The target is an RNase H type-1 domain-containing protein from Facklamia.

Target sequence: MLTIYMDAAFDPKTGEAGLAYVIIDGQSRQYNKYYCSKLMDNHQAEFVCLRQVLRDLLLVKSSLNQVLAIKTDSKIVADSFDKGYVKSNNYQAYLSEILQLADQFDLIFVTWLPEKKNRQADGLAKQALHRQGLVEVLS

Starting nanobody, numbered sequentially along the chain: EVQLVESGGGLVQPGRSLTLSCAASGSTSPIFADGWYRQAPGKQRELVAAIQTFNIFLADSVKGRFTISRDNAKNSIYLQMNSLRPEDTALYYCARYDLSAPPKAYWGQGTQVTVSS

Co-folded model of the target and the binder:
Amino acid sequence: MLTIYMDAAFDPKTGEAGLAYVIIDGQSRQYNKYYCSKLMDNHQAEFVCLRQVLRDLLLVKSSLNQVLAIKTDSKIVADSFDKGYVKSNNYQAYLSEILQLADQFDLIFVTWLPEKKNRQADGLAKQALHRQGLVEVLS
Amino acid sequence: EVQLVESGGGLVQPGRSLTLSCAASGSTSPIFADGWYRQAPGKQRELVAAIQTFNIFLADSVKGRFTISRDNAKNSIYLQMNSLRPEDTALYYCARYDLSAPPKAYWGQGTQVTVSS
Repeated sequence: MLTIYMDAAFDPKTGEAGLAYVIIDGQSRQYNKYYCSKLMDNHQAEFVCLRQVLRDLLLVKSSLNQVLAIKTDSKIVADSFDKGYVKSNNYQAYLSEILQLADQFDLIFVTWLPEKKNRQADGLAKQALHRQGLVEVLS
Repeated sequence: EVQLVESGGGLVQPGRSLTLSCAASGSTSPIFADGWYRQAPGKQRELVAAIQTFNIFLADSVKGRFTISRDNAKNSIYLQMNSLRPEDTALYYCARYDLSAPPKAYWGQGTQVTVSS
């Protein structure tokens, strides 16, 4: 089982977002930070973050046949993934791509948790928004 | 701690049906998911079916033949197996994933299903 904590930090004035996730595999921890721009809102940033988690894990063959337990403080992302549906046209394309990526994995659970229980991913997402440390820029 | 007890396995002829049951006991967080796995002799354990709240997974090899369901009031998970084939012969395990932090998996001891003419 891989456990992934993800979060996004969005600046509504600039349309910029910092994206981060933490992968826990037993005692091992790995971190990734991303920066992107031209997003509409914080919900879109959270969907983009989940998409990036899955894109990265597709490059790791050992992850494809493990249970992925993904944690987010975005209720809309967790609910949309579990239902396979989101009402808002603003997020439908992102969810469709996420579900298509998810089909390549054996088993993925996306669950909600309170923001105060997601502090490491939140801190990393804020660092990514300000391009602190090693941050990959998404096109 | 969660305890899982599978039942309903047995010897059946090809084309017949079985219902597997898994009784869960003990305490789980309110955030969990359940699954059925199987392992044939000399093979790796494989995922058969899983259920979260709305999302249901079925392996390609069992789509259209197997159905997973959960009765939260009885704390029980079911696998309905129709049109059984010799290739379905395996030890079937119930699993519960406590998806709280940190996540934990619980396993039953398994129930044998043998499909033979």

Every structure here is predicted, and every binding outcome is inferred from those models rather than measured.

## Trial 1: F54G and P103D

The variant carrying F54G and P103D loses predicted affinity. In CDR2, glycine gives up the packing of F54 against target D82 and K83, and its backbone hydrogen bond to D82. In CDR3, P103 lies against target M1, T3 and A69; aspartate keeps M1, hydrogen-bonds to T3 and forms a salt bridge with target K71, but leaves A69. The new polar contacts may not repay the lost packing, though neither replacement can be blamed alone. The starting design remains the baseline.

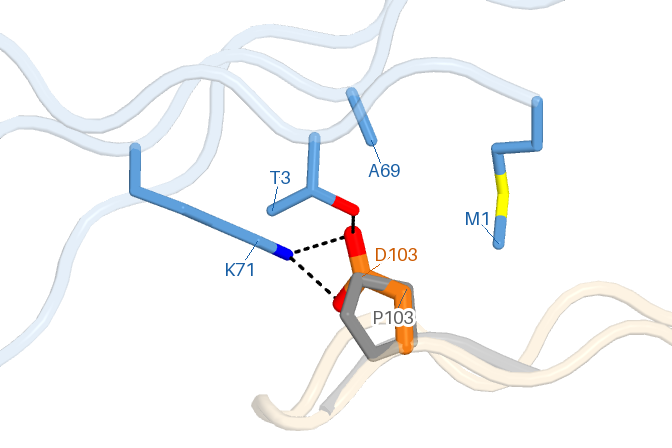
P103D beside target M1, T3, A69 and K71, with the old side chain gray, the new one orange and target residues blue. Dashes in these pictures mark polar contacts in a single prediction; the text counts only contacts that most of the models share.

## Trial 2: A33L

With A33L, the modelled association deteriorates sharply. A33 in CDR1 rests against target F109, whereas the leucine variant cannot be placed reliably on the target. A methyl group probably fits beside that ring where a larger side chain does not. Alanine stays.

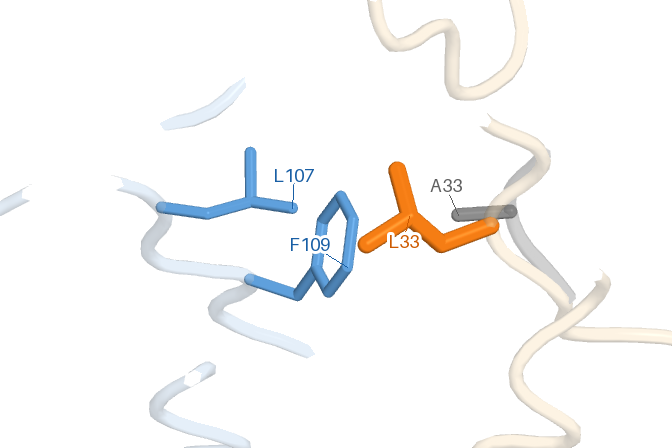
A33L near target L107 and F109, with the variant laid onto the earlier design's pose.

## Trial 3: Y97F and P102E

For the variant with Y97F and P102E, both in CDR3, predicted binding strength grows. Without its hydroxyl, the ring at 97 keeps target V67 and F109 and trades M1 for L107, all nonpolar partners. E102 only grazes target Y5, where proline had no lasting contact.

Nearby, the backbones of binder S100 and A101 gain hydrogen bonds to target K71 and Y5, respectively, and binder P103 also reaches K71, while CDR2 loses its backbone bonds to target D82. A better-seated CDR3 could explain the gain, but the credit cannot be divided. Both replacements enter the baseline.

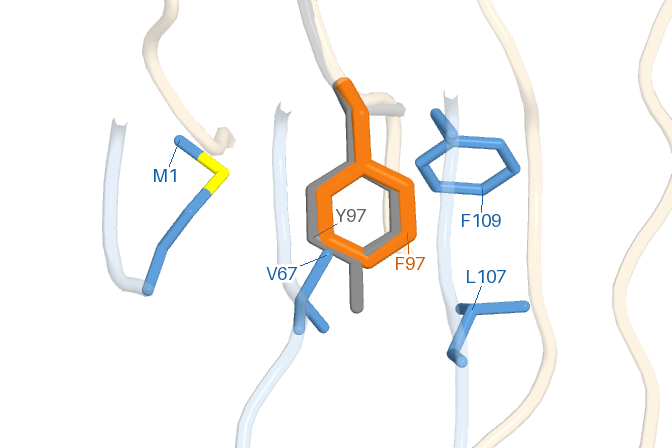
Y97F among target M1, V67, L107 and F109.

## Trial 4: S100D

The S100D form is predicted to grip the target more tightly. Either residue at this CDR3 position hydrogen-bonds to target K71 through its backbone, and no salt bridge appears. The new contact is elsewhere, a hydrogen bond from binder N55 to the backbone of target D82, so the local contacts do not explain the gain. D100 is carried forward.

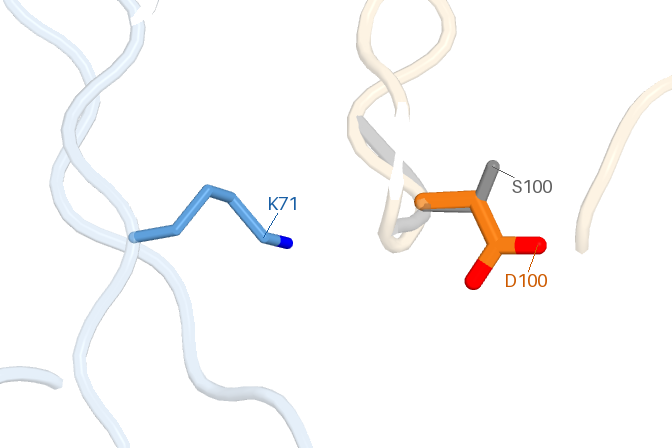
S100D beside target K71.

## Trial 5: A33L

Made on the updated baseline, the A33L variant is expected to bind far less strongly. Alanine's contact with target F109 again gives way to a complex with no dependable arrangement. The CDR3 changes have apparently made no room for leucine, and the baseline stands.

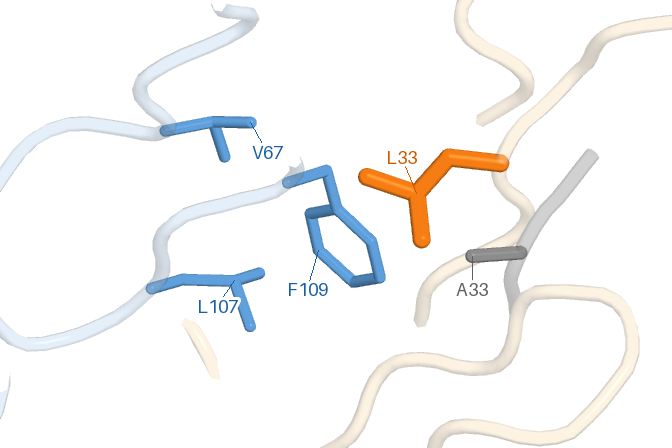
A33L with target V67, L107 and F109.

## Trial 6: F97I and L99H

Combining F97I and L99H brings a large loss of predicted affinity. In the baseline CDR3, F97 covers target V67 and F109, while L99 lies against target F109 and T111 and bonds through its backbone to K71. The variant has no trustworthy binding geometry. Removing an aromatic ring and adding a polar one plausibly spoils the nonpolar cover over F109, though either change could be responsible. Neither is kept.

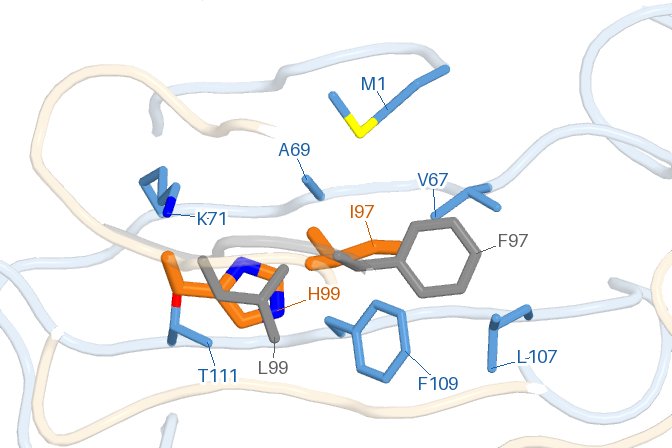
F97I and L99H with target residues including V67, K71, F109 and T111.

## Trial 7: Q52M

With Q52M, the computed association seems to hold. Glutamine and methionine at this CDR2 position both lean on target F109. They have similar reach, which suggests that this contact needs a length of side chain more than it needs the amide. The baseline retains Q52.

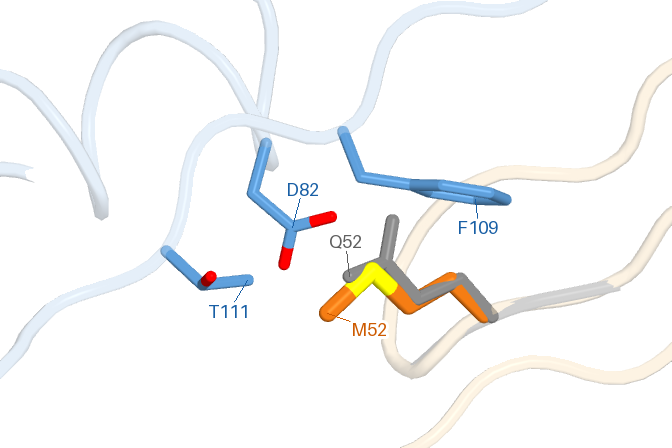
Q52M near target D82, F109 and T111.

## Trial 8: A50W

For the A50W variant, predicted binding strength shrinks. A50 in CDR2 touches target L107, and tryptophan extends to F109 as well. However, binder Q52 loses its own contact with F109, and binder N55 its hydrogen bond to the backbone of target D82. The bulky indole seems to gain surface at its neighbours' expense, and A50 stays.

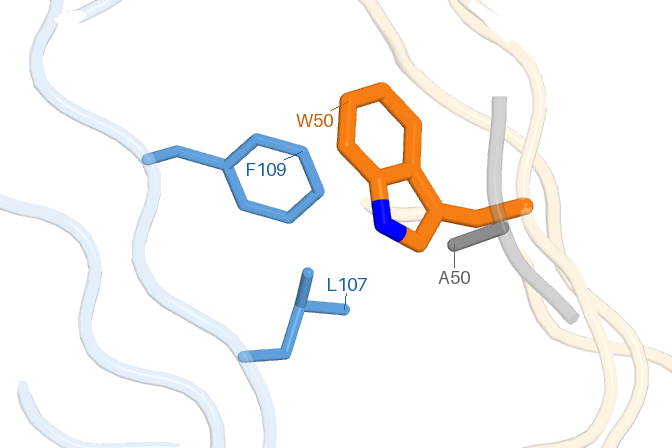
A50W beside target L107 and F109.

## Trial 9: F97Y

The F97Y variant is modelled to bind about as strongly as the baseline. Tyrosine keeps target V67 and F109 and regains M1, while the backbone bonds from binder F54 and N55 to target D82 return. The hydroxyl thus seems to matter little here. That hints that P102E contributed in trial 3, although the background now differs. F97 is retained.

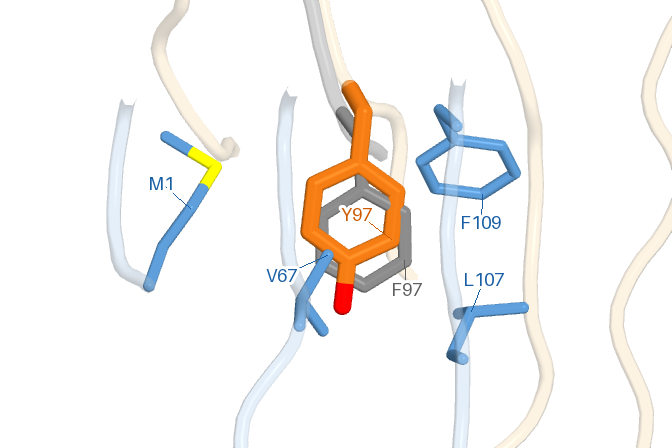
F97Y among target M1, V67, L107 and F109.

## Trial 10: F54R

The F54R replacement yields a gain in predicted affinity. In this baseline, F54 in CDR2 has no persistent contact with the target, and arginine makes none either, so the contacts offer no explanation. A charged side chain may simply suit a position outside the packed interface, but that is conjecture. R54 joins the baseline.

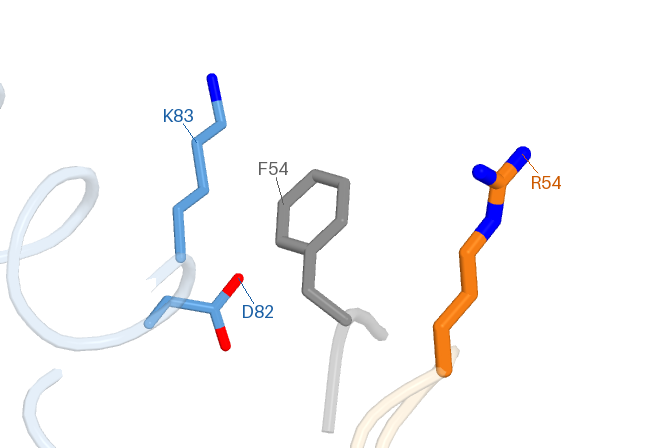
F54R with target D82 and K83.

## Trial 11: L99I

With L99I, the predicted association deteriorates greatly. Isoleucine still meets target F109 and T111, keeps the backbone bond to K71 and even adds one to T111. Yet binder F97 comes away from target F109, and the contact with target D106 passes from binder L47 to F57. Branching closer to the backbone may shift how CDR3 sits, though these modest changes hardly account for so large a loss. L99 stays.

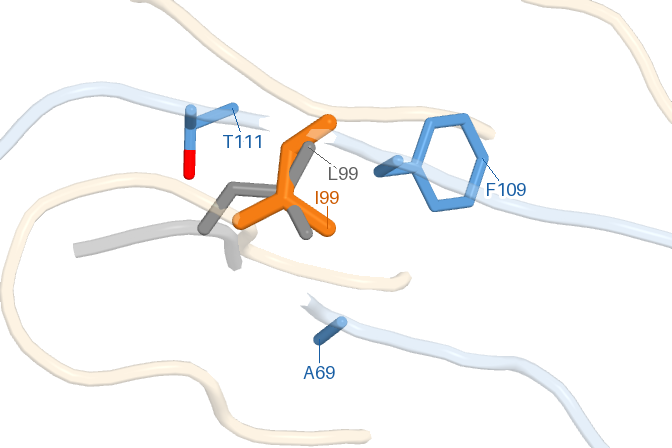
L99I beside target A69, F109 and T111.

## Trial 12: F97M and D100Q

For the variant with F97M and D100Q, computed binding strength falls steeply. The baseline has F97 against target V67 and F109, and the D100 backbone bonded to target K71; the variant's placement is too uncertain for a comparison. Exchanging a flat ring for flexible methionine is a plausible cause, but it is not separated from D100Q. Both are dropped.

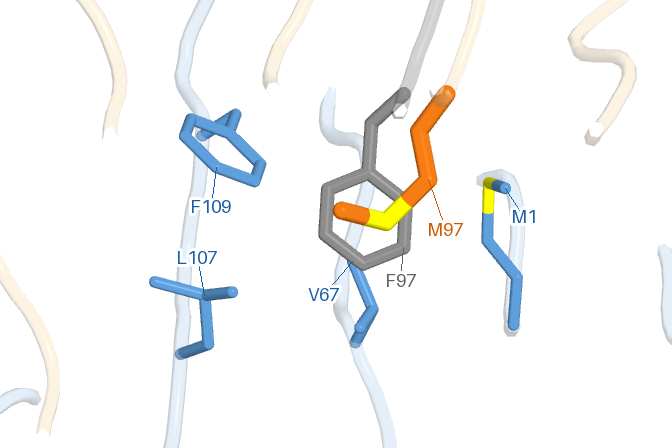
F97M among target M1, V67, L107 and F109.

## Trial 13: D100G

The D100G form is predicted to grip the target about as tightly as the baseline. Glycine preserves the backbone bond to target K71, although binder P103 slips off target M1. The carboxylate therefore appears dispensable, which argues against charge attraction alone as the explanation for trial 4. D100 remains.

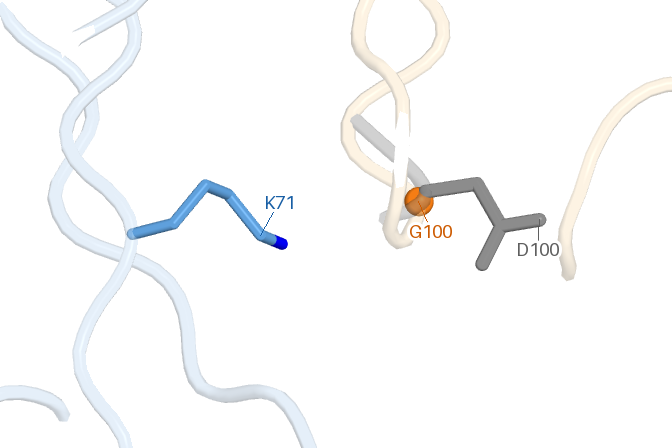
D100G beside target K71.

## Trial 14: I31Q and P103L

The variant with I31Q and P103L is expected to bind much less strongly than the baseline. In CDR1, I31 only brushes target T111, whereas glutamine hydrogen-bonds to the backbone of target W112. Leucine at 103 keeps target M1 and A69, adds V67 and a backbone bond to T3, but loses proline's packing against T3 and K71.

Binder A101 and N55 also lose hydrogen bonds to target Y5 and D82, respectively, and binder R54 approaches the like charge of target K83. Losing proline's constraint may unsettle CDR3, though the two replacements are not tested apart. Neither is carried forward.

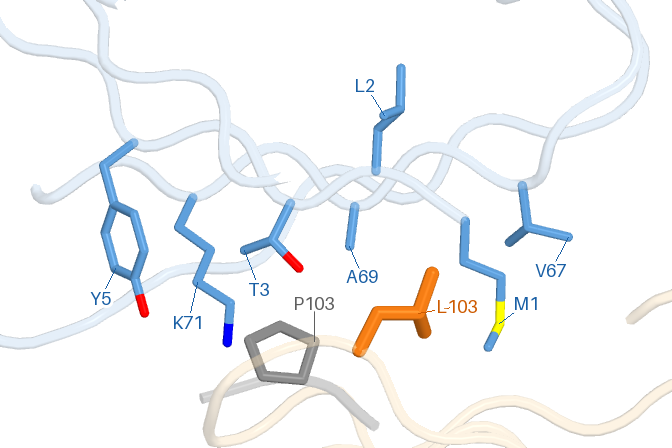
P103L with target residues including M1, T3, V67, A69 and K71.

## Trial 15: A33L

On the baseline that now includes R54, A33L gives a large loss of predicted affinity. This time the model can be read: leucine touches target V67 as well as F109, while binder F97 loses F109 and picks up target M1. Binder N55 also loses a hydrogen bond to target D82. Leucine seems to crowd F97 away from its partner, consistent with the earlier A33L results. Alanine is kept.

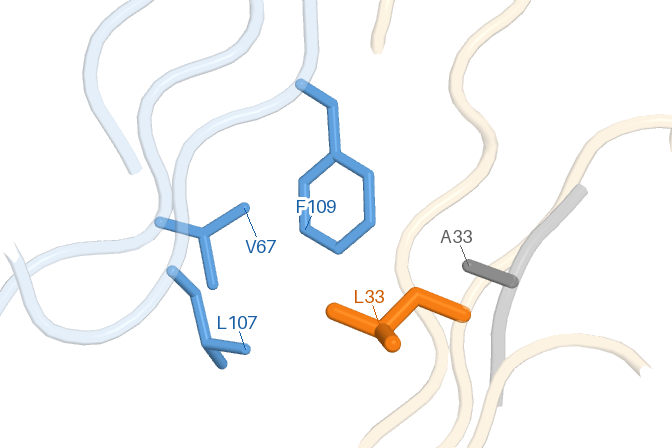
A33L beside target V67, L107 and F109.

## Trial 16: F57I and F97Y

With F57I and F97Y, the modelled association weakens. F57 in CDR2 has no stable contact in this baseline, and isoleucine only skims target D106 and L107. Tyrosine again adds target M1 to V67 and F109, and binder I31 settles against target T111. Since F97Y alone is roughly neutral in trial 9, suspicion falls on F57I, though the contacts do not show why. The baseline is unchanged.

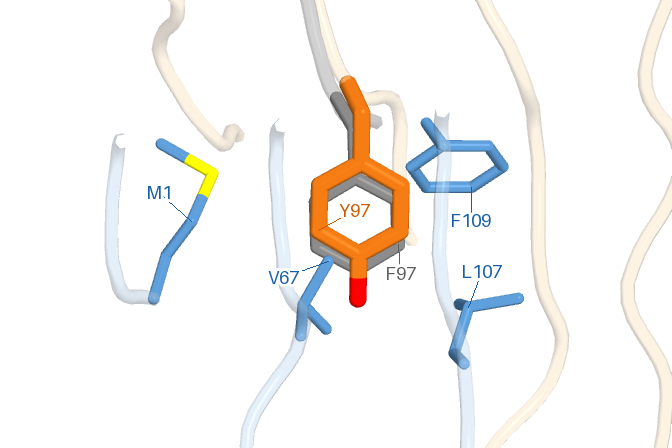
F97Y with target M1, V67, L107 and F109.

## What the target wants from a binder

The best design is the one from trial 10. It carries F54R, Y97F, S100D and P102E, and is predicted to bind far better than the starting nanobody, with a confidently modelled interface.

Final sequence: EVQLVESGGGLVQPGRSLTLSCAASGSTSPIFADGWYRQAPGKQRELVAAIQTRNIFLADSVKGRFTISRDNAKNSIYLQMNSLRPEDTALYYCARFDLDAEPKAYWGQGTQVTVSS

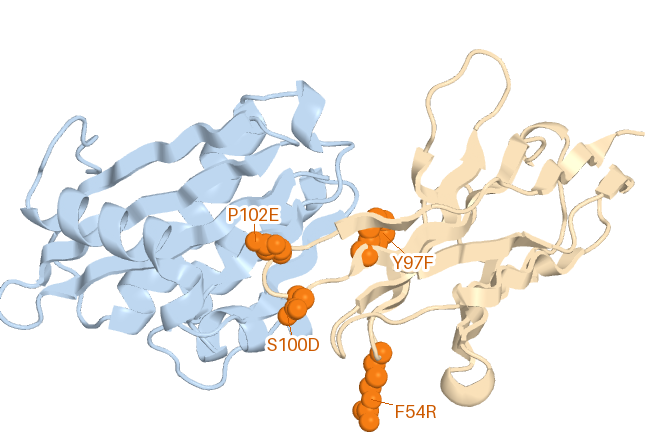
The whole final complex, with the target pale blue, the binder pale orange and the side chains that differ from the start as orange spheres.

The predictions favor a closely fitted, mostly nonpolar surface over target L107, F109 and T111, which lie in a strand, and the nearby loop residue V67. On the binder, that means an aromatic ring at 97, either phenylalanine or tyrosine, and leucine at 99, where even isoleucine fares badly. Small alanines suit 33 and 50, while 52 accepts glutamine or methionine. Framework L47 adds contact with target D106 and L107.

Around this patch, the favored design hydrogen-bonds its CDR3 backbone at 99 to 101 to target K71 and Y5, rests P103 against target M1, T3, A69 and K71, and uses N55 to reach target D82. Binder position 100 does about equally well with aspartate or glycine. Arginine is preferred to phenylalanine at 54 despite making no lasting contact, and binder E102 and F57 are worth retaining on less direct evidence.

The predictions disfavor added bulk at 33 or 50 and, judging from paired replacements only, loss of the ring at 97 or the proline at 103. An extra hydrogen bond or salt bridge is no assurance of better predicted binding when existing packing is lost along with it.